# Fitting a minibinder to a microsporidian palmitoyl-CoA hydrolase

The surface this binder covers is made of a helix, several loops and a short stretch of strand, where aromatic and aliphatic side chains lie among charges and exposed backbone. It belongs to a palmitoyl-CoA hydrolase from Microsporidia.

Target sequence: MEFFRITRLSDGVFEGANLWSPFPGYPAFGGQLAAQSLAAAFATVGENSIPITMSILFINRCKSSQKVKYAVKSLKDGSIVDMRQVDCYQNDVLVSSAHISFSRPDNNAHDYESNPYKIYDDTFIPFSEYISRSMATSSVPQAEVNAKFQILYDNMLMMLNVLDVDVGVENKDMRQIRIKIKEEQESIKGKASLLTLISDILLVETALMTSNLTLFSSDLSLLTSLNHVVNFVNLEKDISDGYLYYIVKCKGIRNSKAICEGQLIHEDGALICLTGQQGVFRVKSSYSRQ

Starting minibinder, 86 residues: SEEDEKIFKEILALIDRLKTEKFSKKEIVDIVKEIMRKLRKLKDSEMAKKIFKLLGKFIENVDDDINDHLLEVVYFNNLDLEFDLN

Predicted starting complex, target first:
């Protein structure tokens, strides 16, 4: 998949290209940086290694029009666990830093999976319609709204070619995002990288639900991601045989820092991964909570 | 329309000045805000789309602190947001 494709430059050093952003001049998508960082770490461990957890800090702006360089450092080469640090540079500026832990395969006699997770009743609309509705609440003229929508839609085509993304709209306390993978991933590497990309879809944006704002509300001052964590629970589960449900919620906002959590669940209730994200969420001083 | 063509040409001239002349950070912010005030008068969405693409190319290459501010002004309708130079 082109979204997380990397090219080896030298031992432990990789190049990332095809960076995506939602609008011209906007930074590269954080989920893509995370997915490419994971792919770079994968290139330094055994072919059968299984990722356990990944965390990433989004440090400086990454331009989507230029390539990046990933430098992989081995923090640990253990008997059953390997640990990697992946630093992403653009023009010699550190733009992100990730830590990834891997397990070697281990056929221990004890596996455990929690009871099936609940998927809630909801009305799902295509992602494009969700964005269109969010833009319709803005106070700007229709020509500007139409132009922004068309730009975003054109930029989303790369993702929409490999994923169907539907947004649940009936719940007030959390968001369900229904995902269908169109392009099956044959390897653990491809599967984990795709899940990492998916995990950044609308996660920090759940902070908006606490304030009755939408992505394009004029009272929104700032919404941006600071970090992201993916805990891989079950990579043996087939993720292409049905829908996945990403259940996301903002758990708190303090000092303009939003703390958001996600659960990616197979339609049969099996937990695939757990995620976390912190971001900056600011509203204008004129904002009044309704 | 004739009014849209006039506005579009005025915006293109402002963008050209941003690319060819030297301005302080505050001056860049003020010019981009003026572009956005003019853009709000356009009724032609294809003209608006072209302007967003041209602005995006300019914005991508400015300093990080001004870049974030310009993105808020352009894409999130924050024309009243003051740029703090201190």
């Amino acid at each position: 998949m082109e979204f997380f494709r990397i090219t080896r430059l030298s031992d432990g050093v990789f190049e990332g290209a095809n960076l995506w952003s939602p609008f011209p001049g906007y930074p590269a998508f954080g989920g893509q940086l995370a997915a490419q960082s994971l792919a770079a770490a994968f290139a330094t461990v055994g072919e059968n290694s299984i990722p356990i957890t990944m965390s990433i800090l989004f440090i400086n702006r990454c331009k989507s029009s230029q390539k990046v360089k990933y430098a992989v450092k081995s923090l640990k080469d253990g008997s059953i666990v390997d640990m990697r640090q992946v630093d992403c540079y653009q023009n010699d500026v550190l733009v992100s830093s990730a830590h990834i832990s891997f397990s070697r395969p281990d056929n221990n006699a004890h596996d455990y999976e929690s009871n099936p997770y609940k998927i809630y009743d909801d009305t799902f609309i295509p992602f494009s319609e969700y964005i269109s509705r969010s833009m319709a609440t803005s106070s700007v003229p229709q020509a500007e709204v139409n132009a922004k929508f068309q730009i975003l839609y054109d930029n989303m085509l790369m993702m929409l070619n490999v994923l169907d993304v539907d947004v649940g709209v009936e719940n007030k306390d959390m968001r369900q995002i229904r995902i269908k993978i169109k392009e099956e991933q044959e390897s653990i590497k491809g599967k984990a990288s795709l899940l990492t990309l998916i995990s950044d879809i609308l996660l920090v944006e759940t902070a908006l639900m606490t304030s009755n704002l939408t992505l394009f509300s004029s009272d929104l001052s700032l919404l941006t991601s600071l970090n992201h964590v993916v805990n891989f629970v079950n990579l043996e589960k087939d993720i292409s045989d049905g829908y996945l449900y990403y259940i996301v919620k903002c758990k708190g906002i303090r000092n303009s820092k939003a703390i958001c959590e996600g659960q990616l669940i197979h339609e049969d209730g099996a937990l695939i991964c757990l995620t976390g994200q912190q971001g900056v969420f600011r509203v204008k001083s004129s904002y009044s909570r309704q | 329309s004739e009014e849209d063509e006039k506005i579009f040409k005025e915006i293109l001239a402002l963008i050209d000045r941003l690319k060819t002349e030297k301005f302080s950070k505050k001056e860049i912010v003020d010019i981009v805000k003026e572009i956005m005030r003019k853009l709000r008068k356009l009724k032609d969405s294809e003209m608006a789309k072209k302007i967003f693409k041209l602005l995006g190319k300019f914005i991508e290459n400015v300093d990080d602190d001004i870049n974030d501010h310009l993105l808020e002004v352009v894409y999130f309708n924050n024309l009243d947001l003051e740029f703090d130079l201190n």

Every structure and every verdict on binding here is computed rather than measured. Each mutant is built on the best design so far, the incumbent, and compared with it. Substitutions are always in the binder, and target residues are marked as such.

## 1. Ser45 to Thr, Tyr75 to Trp

Problem: Would this mutant be preferred over the starting design?

Solution: Yes, it is predicted to bind better and becomes the incumbent. On helix 4, Trp75 keeps tyrosine's contact with target Phe23 and its hydrogen bonds, while also packing against target Pro24, Lys148 and Ile151. On helix 3, Thr45 shifts from target Ala143 to Asn146 and Ala147. The larger ring plausibly buries more surface, though either substitution could contribute.

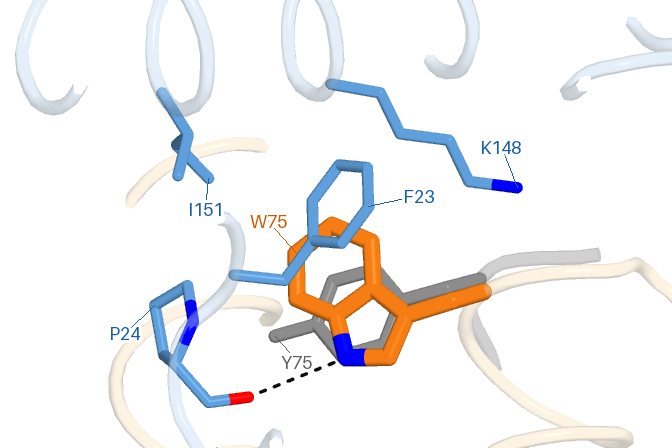
Tyr75 to Trp, with the old side chain gray, the new one orange, and target Phe23, Pro24, Lys148 and Ile151 blue. Each close-up shows one of several predicted models, with close polar atoms joined by dashes; the discussion ignores those that don't recur across predictions.

## 2. Arg40 to Ile, Asn77 to Val

Problem: Is the effect on affinity positive, negative or null?

Solution: Negative, by prediction, so the incumbent stays. Arg40, on helix 2, rests against target Pro141, whereas isoleucine only grazes target Glu144. Loop residue 77 trades packing on target Val140 for a backbone hydrogen bond to target Lys284. Branched, nonpolar side chains may suit these partly charged surroundings poorly.

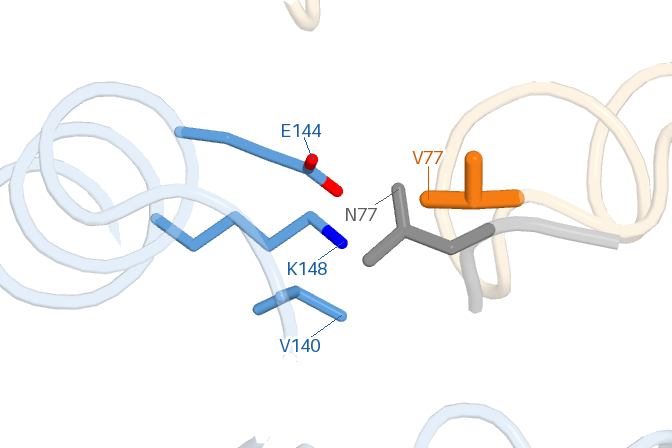
Asn77 to Val, with target Val140, Glu144 and Lys148.

## 3. Arg40 to His, Leu81 to Glu

Problem: Is this pair likely to hurt the interaction?

Solution: No, predicted binding stays about the same, and the incumbent remains. His40 preserves the packing on target Pro141 and hydrogen-bonds to target Glu144, so it may stand in for arginine. Loop residue 81 hardly reaches the target in either form.

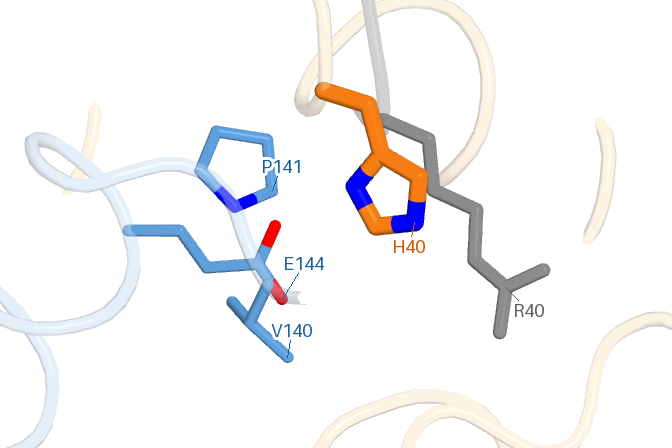
Arg40 to His, with target Val140, Pro141 and Glu144.

## 4. Phe52 to Leu, Asp68 to Glu, Glu72 to Arg

Problem: Would this mutant engage the target better than the incumbent?

Solution: Yes, it is modelled to bind better and takes over. On helix 4, Glu72 only skims the surface, but Arg72 hydrogen-bonds to the backbone of target Leu215, Ser217 and Leu220. Arginine's reach and hydrogen-bond donors suit exposed carbonyls, a likely but unisolated source of the gain. Leu52 keeps most of phenylalanine's packing on the target helix, and Glu68 makes only glancing contact.

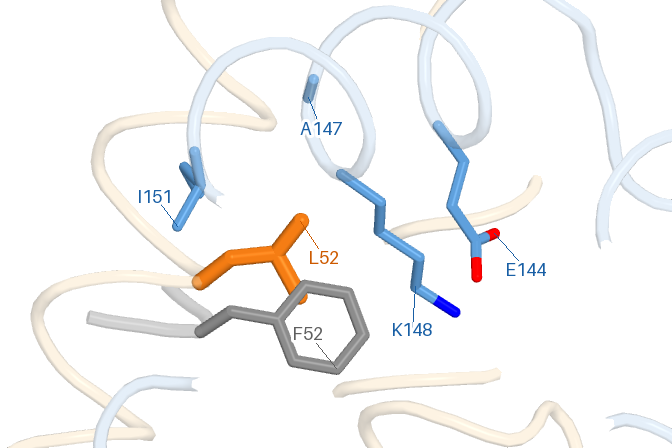
Phe52 to Leu, with target Glu144, Ala147, Lys148 and Ile151.

## 5. Leu42 to Tyr, Ile59 to Leu, Val62 to Met

Problem: Do these substitutions raise affinity, lower it or leave it alone?

Solution: They lower predicted affinity sharply and are discarded. In the incumbent, Leu42 and Ile59 merely brush the target, while the backbone of loop residue Val62 bonds to target Arg61. The mutant cannot be placed reliably on the target, so contacts do not explain the drop.

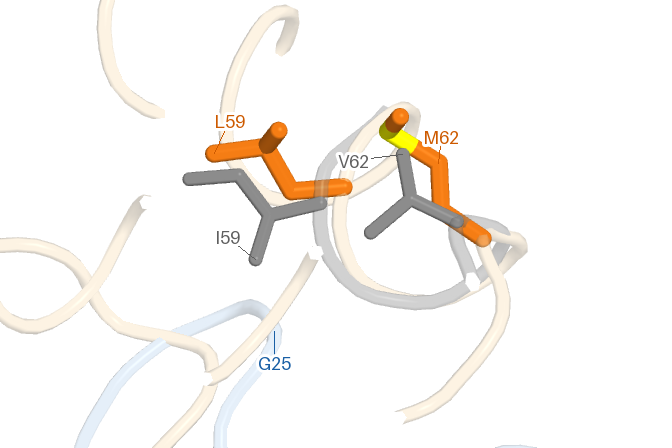
Val62 to Met and Ile59 to Leu, laid onto the incumbent's pose, with target Gly25.

## 6. Leu42 to Trp, Leu71 to Asn, Leu81 to Gln

Problem: Is replacing these leucines likely to weaken binding?

Solution: No, the computed interaction is much the same, and the incumbent stands. Asn71, on helix 4, still lies against target Tyr26 and replaces packing on target Gly25 with a hydrogen bond to its backbone, perhaps an even trade. Loop positions 42 and 81 keep their contacts.

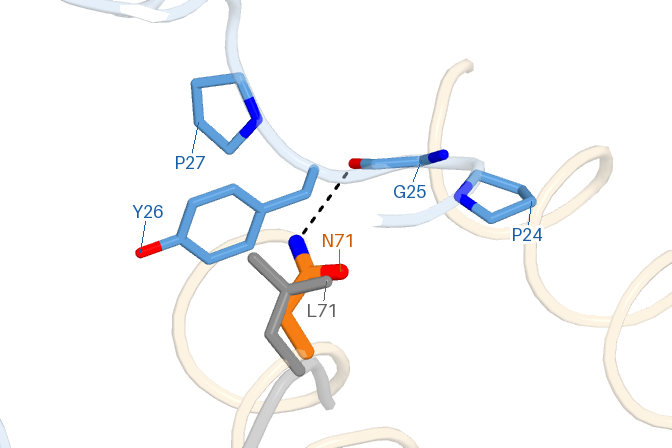
Leu71 to Asn, with target Pro24, Gly25, Tyr26 and Pro27.

## 7. Asn67 to Asp, Phe76 to Leu

Problem: Would this mutant be favored over the incumbent?

Solution: No, neither is predicted to bind better, so nothing carries forward. Asp67 exchanges a hydrogen bond to the backbone of target Gly25 for a salt bridge with target Arg61. Leu76 loses target Phe23 but stays against target Leu215 and Phe216, suggesting that a smaller hydrophobe can serve in this loop.

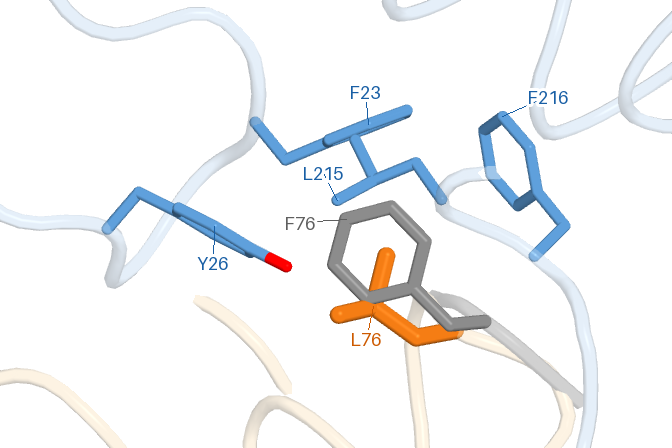
Phe76 to Leu, with target Phe23, Tyr26, Leu215 and Phe216.

## 8. Lys53 to Arg, Val74 to Thr

Problem: Is the effect of this pair positive, negative or null?

Solution: Null for predicted affinity, and the incumbent is kept. Arg53 retains the packing on target Ile151 and adds a salt bridge with target Asp154, which may be worth little in competition with water. Residue 74 bonds to target Lys148 through its backbone, as both valine and threonine can.

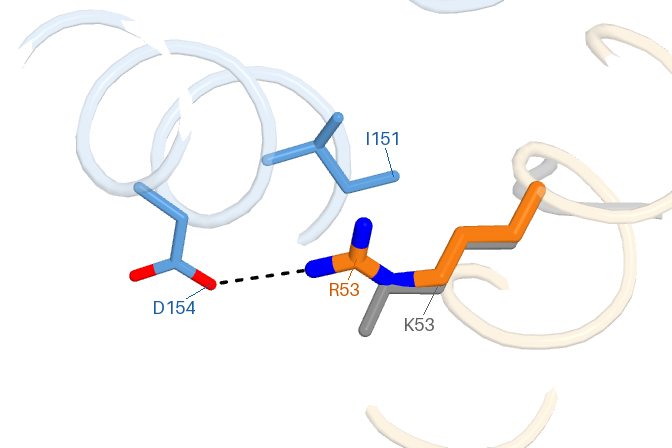
Lys53 to Arg, with target Ile151 and Asp154.

## 9. Ile59 to Ser, Asn67 to Glu, Arg72 to Thr

Problem: Are these substitutions likely to hurt the interaction?

Solution: Yes, they are expected to weaken it and are dropped. Thr72 loses arginine's hydrogen bonds to the target backbone, probably because it is too short. Glu67 gives up the bond to target Gly25, and Ser59 makes no lasting contact. The lost arginine is a natural suspect, although the other substitutions may share the blame.

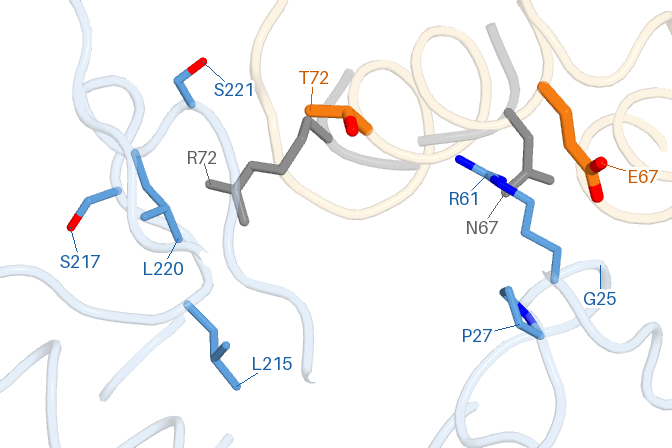
Arg72 to Thr and Asn67 to Glu, with target Gly25, Arg61, Leu215, Ser217 and Leu220.

## 10. Lys49 to Tyr, Trp75 to Arg, Phe76 to Arg

Problem: Would the target prefer this mutant to the incumbent?

Solution: No, the incumbent is predicted to bind better and stays. Tyr49 hydrogen-bonds to target Asp154, but position 75 loses its packing on target Phe23, Pro24, Lys148 and Ile151. The new arginines bond to the backbone of target Leu215, Ser217 and Leu220, the very partners Arg72 now loses. The mutant seems to sacrifice aromatic packing for bonds the binder already has.

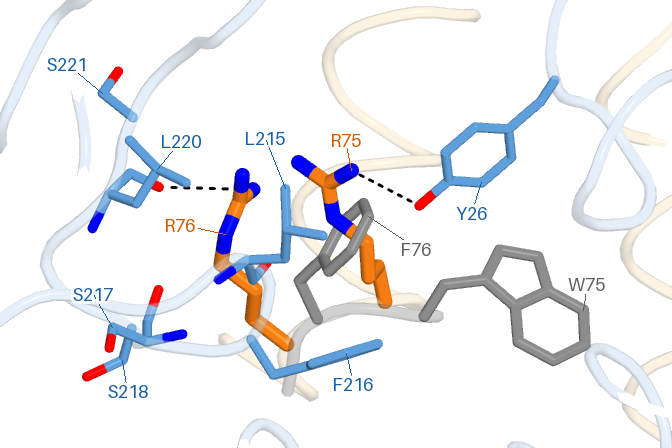
Phe76 to Arg and Trp75 to Arg, with target Tyr26, Leu215, Phe216, Ser217 and Leu220.

## 11. Met47 to Phe, Asn67 to His

Problem: Does affinity rise, fall or hold steady?

Solution: Predicted affinity rises, making this the incumbent. His67, on helix 4, keeps the bond to target Gly25, adds one to target Arg61 and packs against target Pro27. A ring that both packs and hydrogen-bonds appears to suit this spot. Residue 47 has no stable target contact before or after, though it could help indirectly.

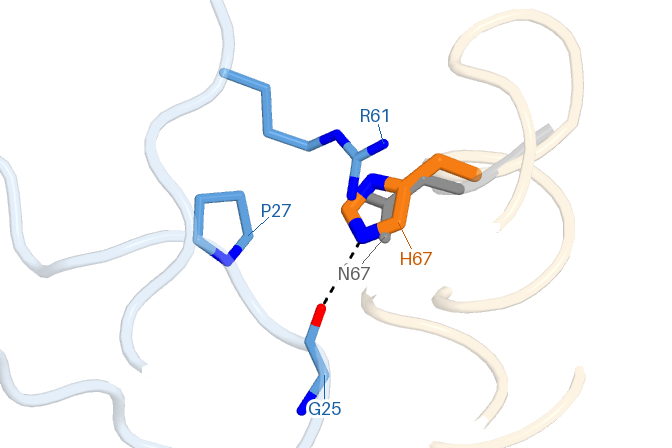
Asn67 to His, with target Gly25, Pro27 and Arg61.

## 12. Arg40 to His, Leu85 to Glu

Problem: Should we expect this pair to harm binding?

Solution: No, modelled binding is about level, and the incumbent holds. His40 forfeits the salt bridge Arg40 now makes with target Glu144, but packs on target Val140 as well as Pro141, which may compensate. Loop residue 85 stays out of the interface.

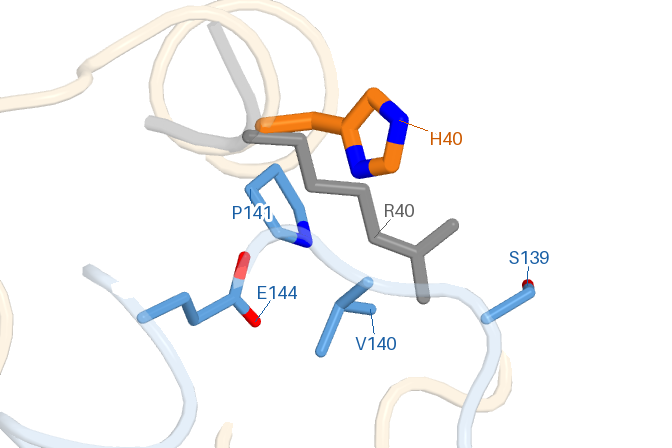
Arg40 to His, with target Ser139, Val140, Pro141 and Glu144.

## 13. Lys53 to Trp, His67 to Met, Asn77 to Gln

Problem: Would this mutant be a better partner than the incumbent?

Solution: No, it is predicted to bind worse and is set aside. Met67 keeps histidine's packing but loses the hydrogen bonds to target Gly25 and Arg61. Gln77 moves its hydrogen bond from target Lys148 to Glu144, and the binder's Arg40 loses its salt bridge. Trp53 adds contact with target Pro24, apparently too little to offset these polar losses.

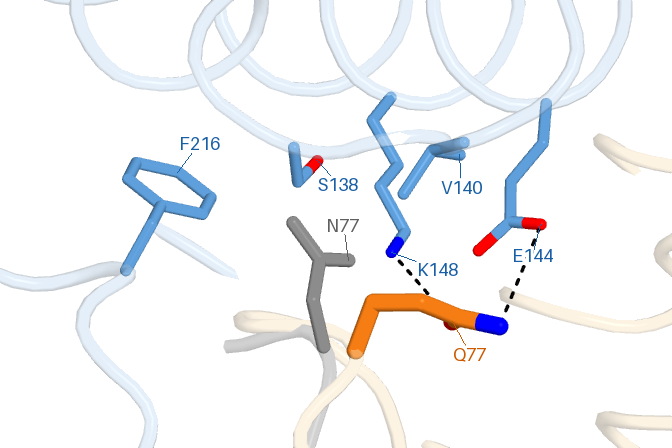
Asn77 to Gln, with target Val140, Glu144 and Lys148.

## 14. Arg40 to His, Asn61 to Asp

Problem: Is the effect on affinity positive, negative or null?

Solution: Null, as computed, so the incumbent is unchanged. His40 turns the salt bridge with target Glu144 into a hydrogen bond, while Asp61, on helix 3, does the reverse with target Lys63. The changes may cancel, or each may matter little.

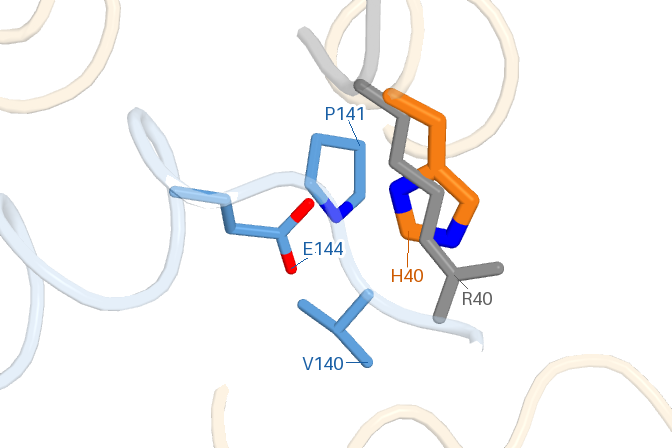
Arg40 to His, with target Val140, Pro141 and Glu144.

## What this target wants

The best design is mutant 11, which carries Ser45 to Thr, Met47 to Phe, Phe52 to Leu, Asn67 to His, Asp68 to Glu, Glu72 to Arg and Tyr75 to Trp. It is predicted to bind far better than the start, with a confidently modelled interface.

Final sequence: SEEDEKIFKEILALIDRLKTEKFSKKEIVDIVKEIMRKLRKLKDTEFAKKILKLLGKFIENVDDDIHEHLLRVVWFNNLDLEFDLN

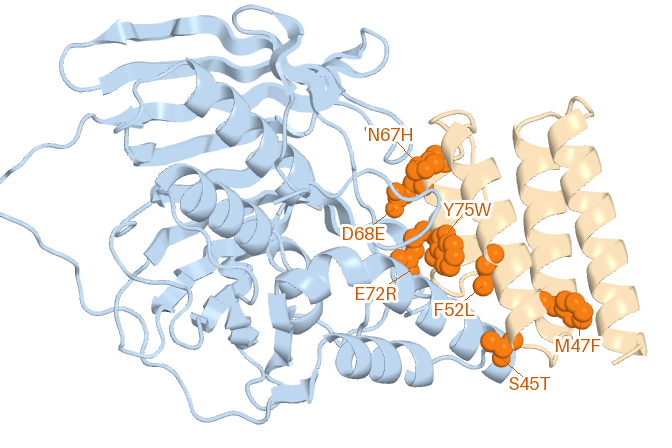
The final complex, with the target pale blue, the binder pale orange and the substituted side chains as orange spheres.

Since substitutions come in groups, preferences at single positions are inferences. The predictions favor an interface centered on binder helix 4 and the following loop: tryptophan at 75 against target Phe23, Pro24 and Ile151, a hydrophobe at 76 against target Phe216, arginine at 72 reaching the backbone around target Leu220, and histidine at 67 linking target Gly25 and Arg61. On helix 3, Thr45 and Leu52 cover the target helix.

Binder position 40 accepts arginine or histidine, 81 tolerates polar residues, and 77 seems safest as asparagine. Extra salt bridges bring no evident gain. The predictions discourage shortening Arg72, replacing the aromatics at 75 and 76 with arginines, removing the hydrogen bonds at 67 and, most strongly, combining Tyr42, Leu59 and Met62.